A helical minibinder against a TfoX N-terminal domain protein

The starting design was an 86-residue minibinder that laid two helices against a TfoX N-terminal domain-containing protein from Alphaproteobacteria.

Target sequence: MAVSTEYKAFVSDVLEPLGTVRIRAMFGGAGVYYHDMMFGLIANEVLHFKADDINRPAFEDEGMGPFVYEPPSGKTIAMSYWELPERLYDEPEEFLDWAKAAIEAASRAKKSKSKSKPKPKPKKKAARKKTVAKKKGR

Starting design: HELERLKKEKERLMKKLFKKLDAILKAADRVKERLARASGGDRRRLERMLKAINDAAESLIEYMFEQYYEFEEAMKKLEKRERRRQ

Backbone model:
Amino acid sequence: MAVSTEYKAFVSDVLEPLGTVRIRAMFGGAGVYYHDMMFGLIANEVLHFKADDINRPAFEDEGMGPFVYEPPSGKTIAMSYWELPERLYDEPEEFLDWAKAAIEAASRAKKSKSKSKPKPKPKKKAARKKTVAKKKGR
Amino acid sequence: HELERLKKEKERLMKKLFKKLDAILKAADRVKERLARASGGDRRRLERMLKAINDAAESLIEYMFEQYYEFEEAMKKLEKRERRRQ
């Protein structure tokens, strides 16, 4: 089911203070992007925000759960996008705080993926043998 | 003709990506089965593996969303050009 123009406009209006937020229609739903980074999704007129170990407890405290995606094969996957509590629609400043937390979670996930490039191993310092060489003097 | 070609390309790509997603989800199921029998360090290793597989599946779904959007936008542009030629 396509996301209504009115719902998209509502989400865009609340998120406007964040700057470049775009809502892009997809498989009968929509993705919510900060610049070109997805941090939310809309499915069945329900907004979900990206969550990881840092911001997930807030969703759990509200009794929210992850979006469960069902592709045509019928196998489901719980995604790391969690349902936004309805009360936040009447709390625009807190709504923005949750959105900022979701953007940070998405950013952390993106950085984790870019770590596929191996880091150089720390060089083990070969301890130079302590040489007992006394200089004359003193 | 161009519009039909773009529709076929989209269908071909989406079919390929859904097959890949199904394979990834099947791999996740196999790890879940092993987790039911695992303990100690083997359990922790399998949990990390499952997380990585689920992350890969999610990234693929996000990529599929982006590809779907790009095809839809390209088809809209072609439809606009065709209407202008009336």
């Amino acid at each position: 089911m396509a996301v209504s123009t009115e719902y998209k406009a509502f989400v865009s209006d609340v998120l406007e203070p964040l700057g470049t937020v775009r809502i892009r229609a997809m498989f009968g739903g929509a993705g919510v992007y900060y610049h070109d980074m997805m941090f939310g999704l809309i499915a069945n007129e329900v907004l979900h925000f990206k969550a990881d170990d840092i911001n997930r407890p807030a969703f759990e405290d509200e009794g929210m759960g992850p979006f469960v995606y069902e592709p045509p094969s019928g196998k489901t996957i719980a995604m790391s996008y969690w349902e936004l509590p309805e009360r936040l629609y009447d709390e625009p400043e807190e709504f923005l705080d949750w959105a900022k937390a979701a953007i940070e979670a998405a950013s952390r996930a993106k950085k984790s993926k870019s770590k596929s490039k191996p880091k150089p191993k720390p060089k083990k310092k070969a301890a130079r043998k302590k040489t007992v060489a006394k200089k004359k003097g003193r | 003709h161009e519009l039909e070609r773009l529709k076929k390309e989209k269908e071909r790509l989406m079919k390929k990506l859904f097959k890949k997603l199904d394979a990834i989800l099947k791999a996740a199921d196999r790890v879940k089965e092993r987790l039911a029998r695992a303990s100690g360090g083997d359990r922790r290793r399998l949990e990390r593996m499952l997380k990585a597989i689920n992350d890969a599946a999610e990234s693929l779904i996000e990529y599929m969303f982006e590809q779907y959007y790009e095809f839809e936008e390209a088809m809209k542009k072609l439809e606009k050009r065709e209407r202008r030629r009336q």

The first helix followed the target loop from Pro71 to Ile77. The second set Glu58 against the target's Lys50 and Ser80, and brought aromatic side chains up to its Met26 and Phe27. All structures and effects described here were computed, and none was confirmed by experiment.

Each variant was compared with the baseline, the best design up to that point. Swapped residues always belong to the binder, and the residues they touch to the target. Both chains began with a tyrosine at position 69.

The first variant combined Leu25Glu, Ile61Met, Glu62Gln and Tyr69Arg. Leu25 had rested on Lys75 and Ile77, Ile61 on target Tyr69 and Met79, and binder Tyr69 on Arg24, while Glu62 hydrogen-bonded to Tyr81. The predicted effect was strongly negative. No reliable bound arrangement emerged, perhaps partly because a charge suited the nonpolar Ile77 poorly.

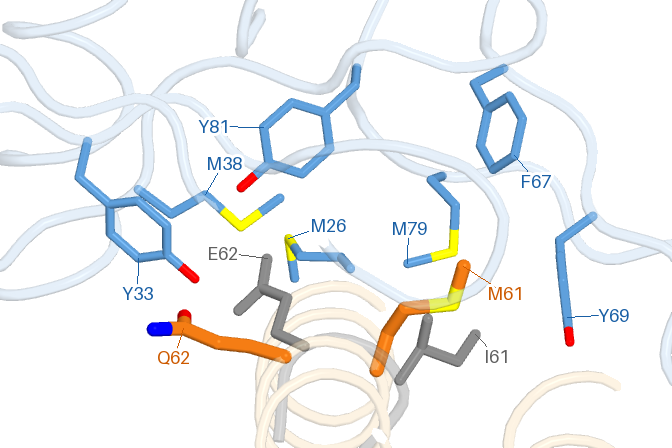
Ile61Met and Glu62Gln, with old side chains gray and new ones orange, near target Tyr69, Met79 and Tyr81 in blue. Throughout, dashed lines are the polar contacts of just the one model drawn; only those that persist from model to model count as bonds in the text.

Phe18Leu, Phe65Thr and Tyr69Phe changed rings that had touched, respectively, Phe27, Pro71 and Pro72; Met26, Phe27 and Met38; and Arg24. They were predicted to diminish binding greatly. The binder shifted, taking Leu18 to Lys75 and Ile77, Thr65 to Ser80, and Phe69 to Met26 and Met38. The rings at 18 and 65 may have helped keep the helices in register.

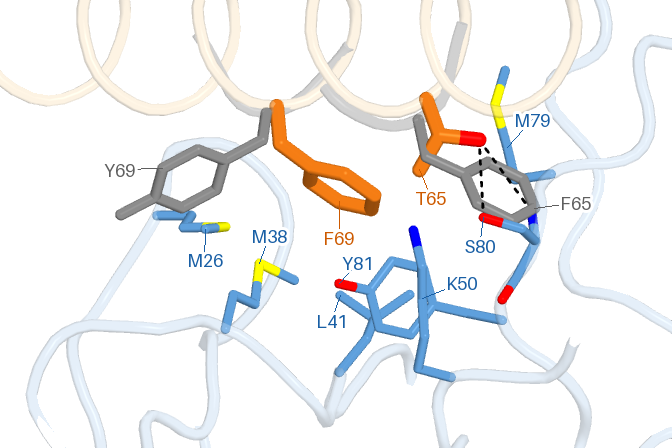
Phe65Thr and Tyr69Phe near target Met26, Met38 and Ser80, with the old binder laid onto the new pose.

Phe18His altered the ring beside Phe27, Pro71 and Pro72, and came with Gly41Ala and Gln67Leu, at sites without lasting target contact. This variant was expected to enhance affinity and became the baseline. His18 kept the proline contacts and hydrogen-bonded to target Tyr69, which binder Leu21 now also touched. A ring able both to pack and to bond was the likeliest reason, though no swap was tested alone.

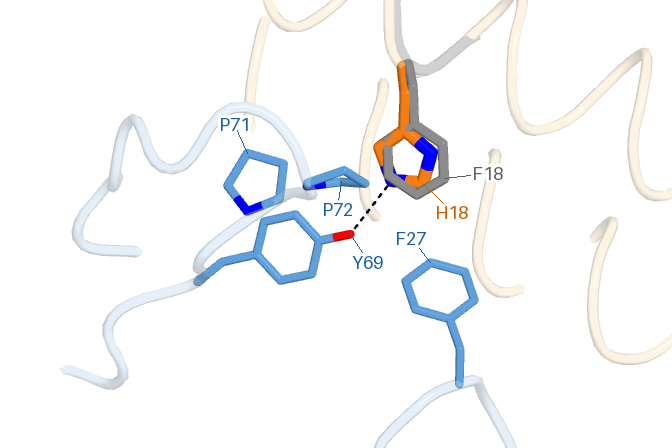
Phe18His among target Phe27, Tyr69, Pro71 and Pro72.

Next came His18Tyr, Asp42Glu, Tyr68Asp and Tyr69Trp. His18 had bonded to target Tyr69, Tyr68 had covered Met26 and Phe27, binder Tyr69 had met Arg24, and Asp42 had no steady partner. Predicted binding was essentially unchanged, so the baseline stood. In a shifted pose, Tyr18 kept only Pro72 and Trp69 stayed on Arg24. Asp68 bonded to the Phe27 backbone, possibly offsetting the losses.

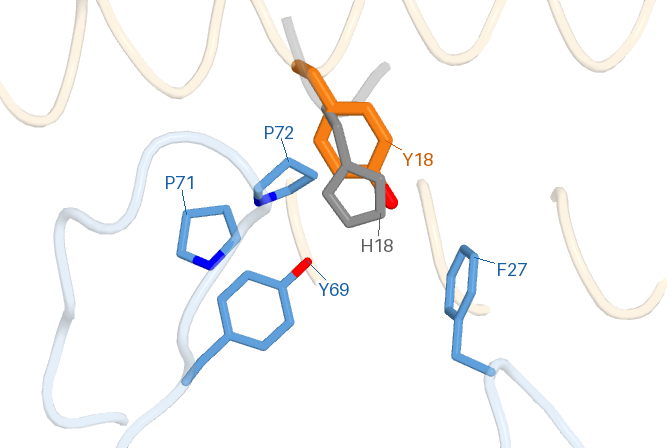
His18Tyr beside target Tyr69, Pro71 and Pro72.

Asp22Glu, Glu58Asp and Tyr68Pro replaced the partners of target Ser73, of Lys50, Met79 and Ser80, and of Met26 and Phe27. The swaps were expected to reduce affinity sharply, and the binder could not be placed with confidence. Proline probably disturbed the second helix, and the shorter Asp58 may have lacked glutamate's reach.

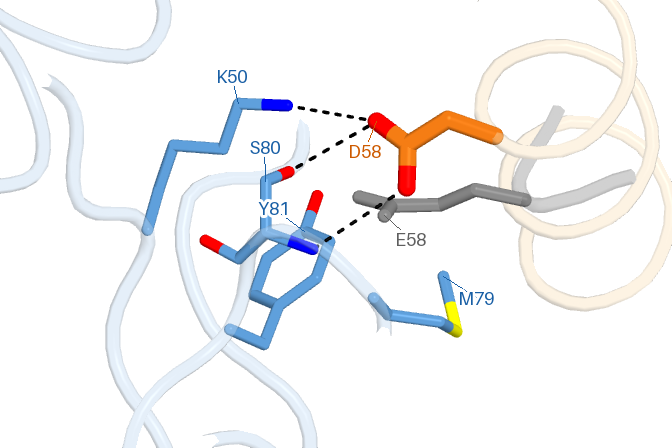
Glu58Asp near target Lys50, Met79 and Ser80.

Met14Leu and Met64Tyr changed residues that had respectively grazed and leaned on Phe27, while Glu58Tyr changed the acid paired with Lys50. The predicted effect was heavily negative, leaving no dependable pose. Tyrosine cannot form a salt bridge as glutamate does, which made position 58 a plausible cause.

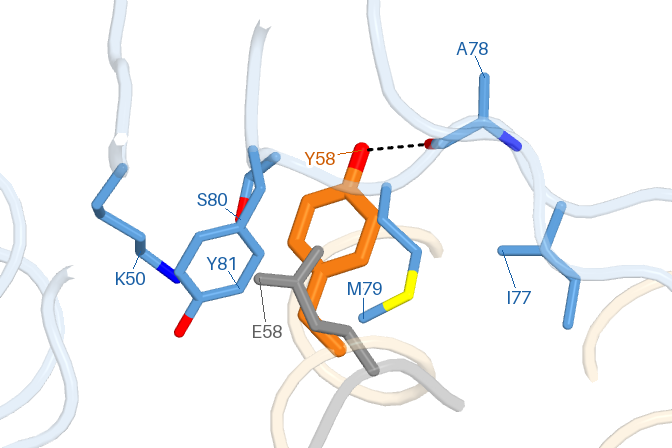
Glu58Tyr near target Lys50, Ile77 and Ser80.

Another variant carried Leu25Asp, Asp29Glu, Ala57Ser and Tyr68Asn. Leu25 had lain against Lys75 and Ile77, Asp29 had paired with Lys75, Ala57 had brushed Ile77, and Tyr68 had covered Met26 and Phe27. The set was predicted to diminish binding. Asn68 bonded to the Phe27 backbone, but the binder moved, Asp25 and Glu29 only skimmed Lys75, and binder Asp22 left Ser73. The first helix had apparently loosened its hold on the loop.

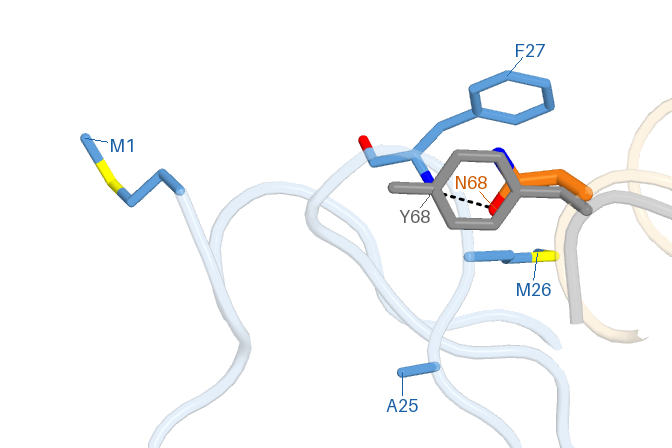
Tyr68Asn beside target Ala25, Met26 and Phe27.

His1Ser, away from the interface, accompanied Ser59Asp, Tyr68Asp and Tyr69Asn. Ser59 had hydrogen-bonded to Lys113, and the tyrosines had spanned Arg24, Met26 and Phe27. The predicted effect was neutral, and the swaps were not kept. Asp59 formed a salt bridge with Lys113 while binder Glu62 lost its own, and Asp68 and Asn69 bonded to the backbone of Phe27 and Ala25. Gains and losses seemingly cancelled.

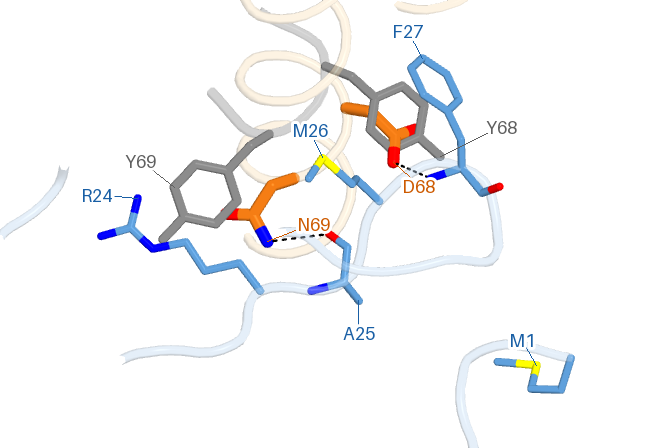
Tyr68Asp and Tyr69Asn along target Arg24 to Phe27.

Leu25Ala, Ile61His and Glu66Lys followed. Leu25 had touched Lys75 and Ile77, Ile61 had touched target Tyr69 and Met79, and Glu66 had just reached Tyr33. The swaps were expected to reduce affinity severely. No convincing complex formed, plausibly because shrinking one nonpolar side chain and making another polar weakened the packing of both helices.

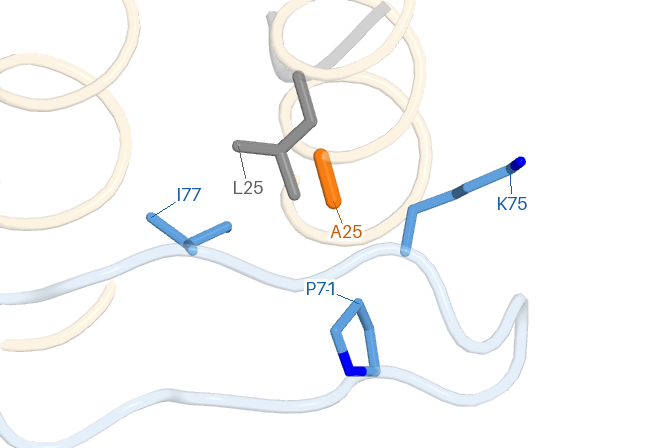
Leu25Ala near target Pro71, Lys75 and Ile77.

Asp29Pro, Glu58Tyr, Glu62Arg and Tyr68Gln replaced the acids paired with Lys75, Lys50 and Lys113, and the ring over Met26 and Phe27. Their predicted effect was strongly negative, and the binder's position became uncertain. Removing negative charge opposite the lysines was probably costly, as was putting proline in a helix.

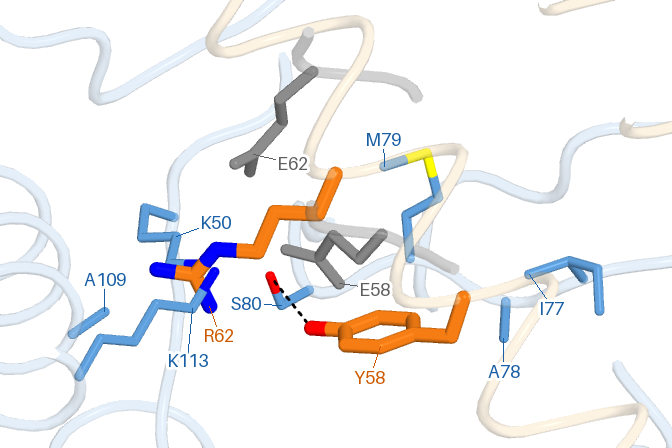
Glu58Tyr and Glu62Arg near target Lys50, Ser80 and Lys113.

Asp22Asn, Ala57Gln and Ile61Ser altered residues that had bonded to Ser73, brushed Ile77, and rested on target Tyr69 and Met79, respectively. Together they were predicted to diminish binding markedly. There was no trustworthy pose to inspect, but a small, polar serine seemed unlikely to replace isoleucine's packing.

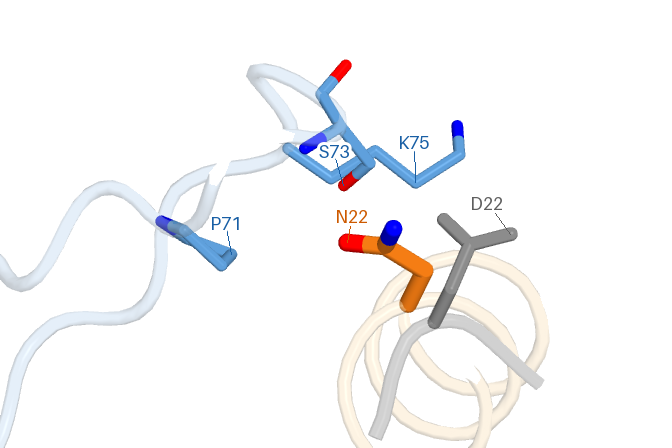
Asp22Asn near target Ser73 and Lys75, with the variant laid onto the earlier design's pose.

Lys26Asp, Glu66Arg, Glu70Ile and Glu72Tyr came together. Lys26 had lain against Lys75, Glu66 had grazed Tyr33, and the other two had no steady partner. The variant was predicted to boost binding, and all four swaps entered the baseline. Asp26 formed a salt bridge with Lys75, and Tyr72 reached Ala25. Arg66 lay on Tyr33 and bonded to the Asp36 backbone, despite the like charge of nearby Arg24. Turning repulsion into attraction at Lys75 and widening the interface may both have contributed.

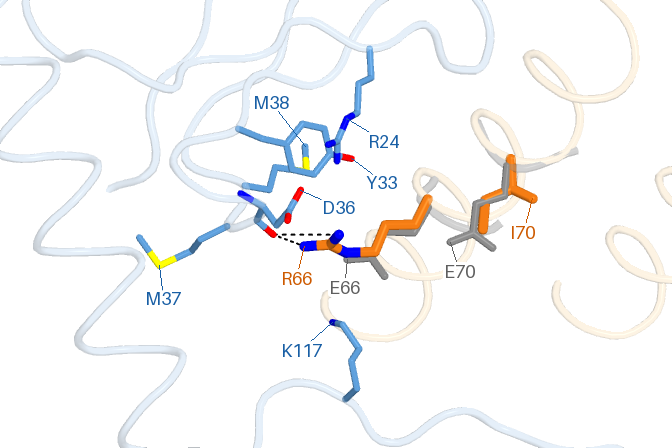
Glu66Arg and Glu70Ile with target Arg24, Tyr33 and Asp36.

Ala57His, Glu58Lys, Phe65Ile and Arg66Asn were then tried. Ala57 had skimmed Ile77, Glu58 had paired with Lys50, Phe65 now sat on Met26, Met38 and target Tyr69, and Arg66 had met Tyr33 and Asp36. The swaps were expected to reduce affinity greatly. The binder found no settled position, perhaps because Lys58 repelled Lys50 and Ile65 filled the ring's space poorly.

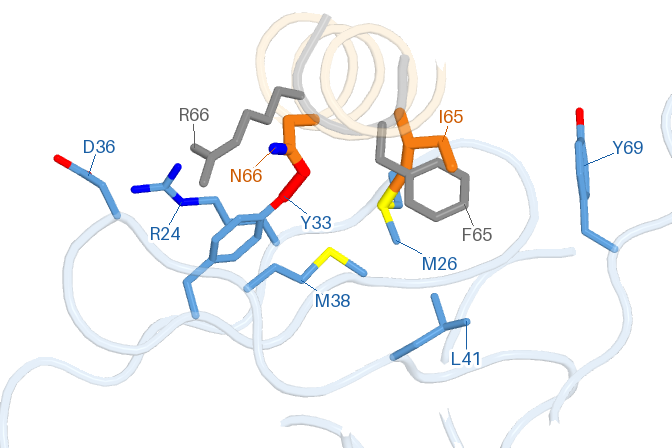
Phe65Ile and Arg66Asn near target Met26, Tyr33, Asp36 and Met38.

Lys16Arg, outside the interface, joined Glu58Asn, Tyr68Asp and Tyr69Trp. Glu58 had engaged Lys50, Met79 and Ser80, and the tyrosines had covered Arg24 through Phe27. The predicted effect was sharply negative. Asn58 kept the Met79 and Ser80 contacts but not the salt bridge, and binder Tyr72 left Ala25. Since Asp68 and Trp69 had been tolerated together earlier, albeit on another baseline, the missing charge at 58 was the leading suspect.

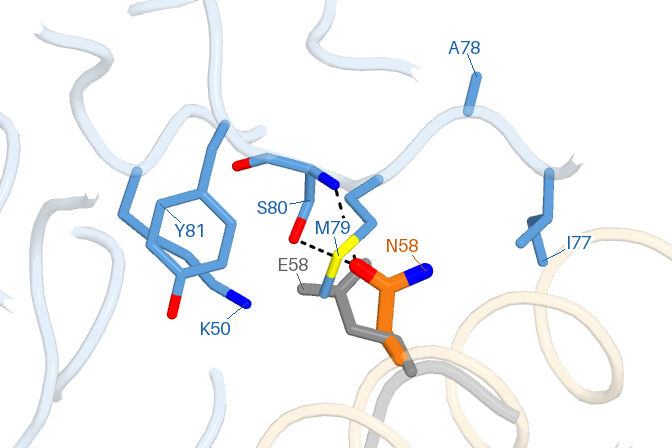
Glu58Asn beside target Lys50, Met79 and Ser80.

His18Tyr, Leu25Asp, Phe65His and Tyr72Trp changed the partners of target Tyr69 and the prolines, of Lys75 and Ile77, of Met26 and Met38, and of Ala25. They were predicted to diminish binding steeply, with no reliable placement. Polar groups at 25 and 65 probably suited those largely nonpolar surfaces badly.

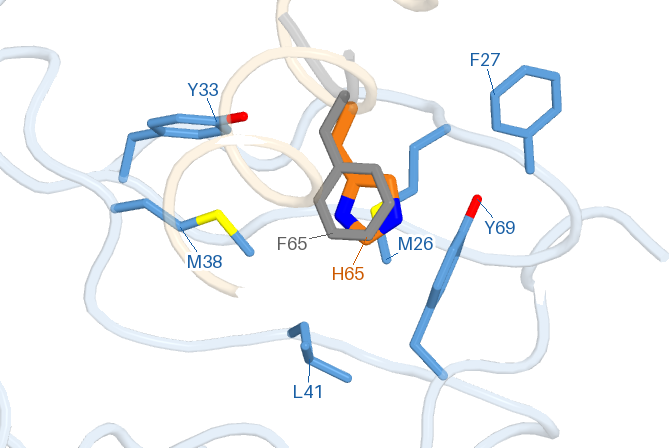
Phe65His near target Met26, Met38 and Tyr69, with the variant laid onto the earlier design's pose.

Tyr69Asp replaced the ring on Arg24, alongside Lys76Leu and Glu82Ile at sites without steady contact. This combination was expected to reduce affinity. Asp69 gained a salt bridge with Arg24, but binder Arg66 lost its bond to the Asp36 backbone. That exchange did not clearly explain the decline.

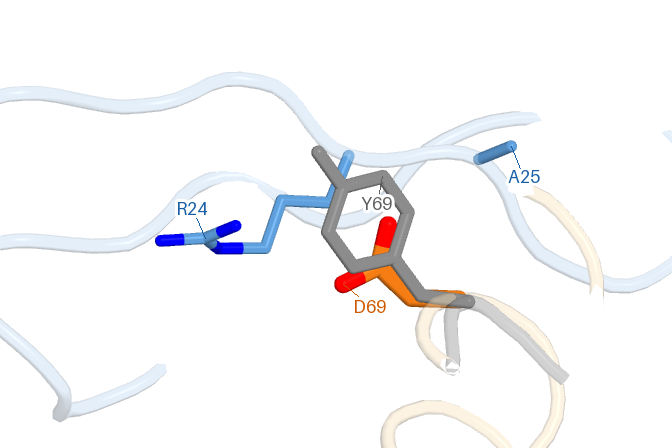
Tyr69Asp beside target Arg24 and Ala25.

Leu25Trp, Glu58Met, Phe65Ile and Tyr68Ile altered side chains facing Lys75 and Ile77, Lys50 and Ser80, Met26 and Met38, and Ala25 through Phe27. The predicted effect was strongly negative, and no clear pose remained. Nonpolar character alone apparently could not substitute for matching shape and charge.

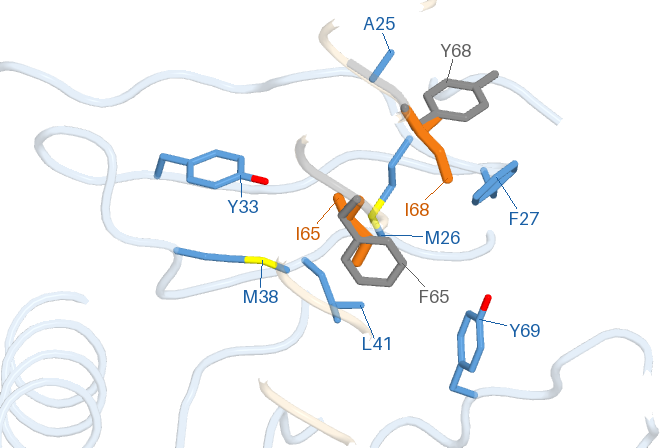
Phe65Ile and Tyr68Ile near target Met26, Phe27 and Met38, with the variant laid onto the earlier design's pose.

Lys10Val and Asp55Glu, at sites lacking steady partners, came with Glu58Phe and Phe65Leu, where the old residues had met Lys50 and Ser80, and Met26, Met38 and target Tyr69. The swaps were predicted to diminish binding greatly. The complex was left poorly defined, plausibly through losing both the acid and the ring at 65.

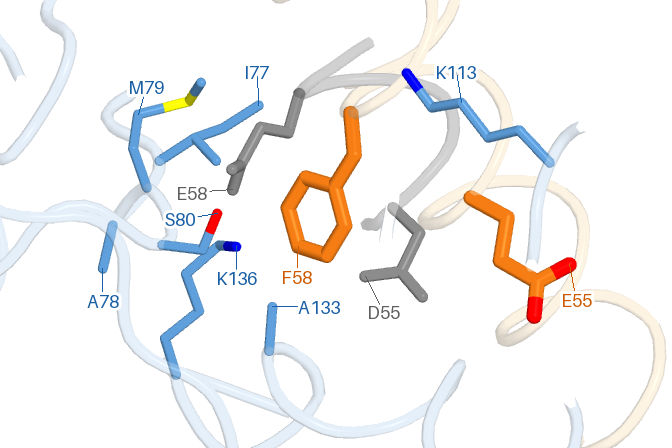
Glu58Phe and Asp55Glu with target Met79, Ser80 and Lys113.

The best design overall was the twelfth variant, which carried Phe18His, Lys26Asp, Gly41Ala, Glu66Arg, Gln67Leu, Glu70Ile and Glu72Tyr. Together these swaps were expected to enhance affinity greatly over the start, and the interface was modelled with confidence.

Final design: HELERLKKEKERLMKKLHKKLDAILDAADRVKERLARASGADRRRLERMLKAINDAAESLIEYMFRLYYIFYEAMKKLEKRERRRQ

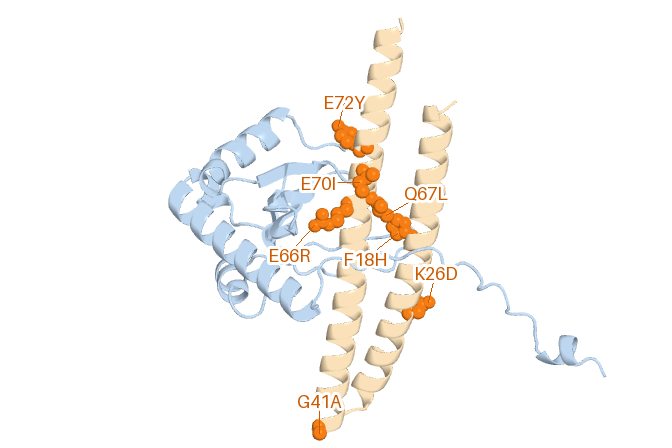
The final complex, with the target pale blue, the binder pale orange and side chains that differ from the start as orange spheres.

The predictions favored a binder with glutamate at 58, able to pair with target Lys50 while hydrogen-bonding to Ser80. They also favored nonpolar side chains of the original shape: Leu25 on target Lys75 and Ile77, Ile61 on target Tyr69 and Met79, and Phe65 on target Met26 and Met38. Every variant that changed one of these four positions fared worse, although always in company with other swaps.

Around that core, the favored binder offered histidine at 18 to target Tyr69 and the prolines, aspartates at 22, 26 and 29 to target Ser73 and Lys75, and Glu62 to target Tyr81, with Arg66 and Tyr72 extending the edge. Binder positions 68 and 69 accepted some polar replacements, without net predicted gain. The changes to avoid were proline within the helices, small or polar residues at the nonpolar core, and loss of the acid facing target Lys50.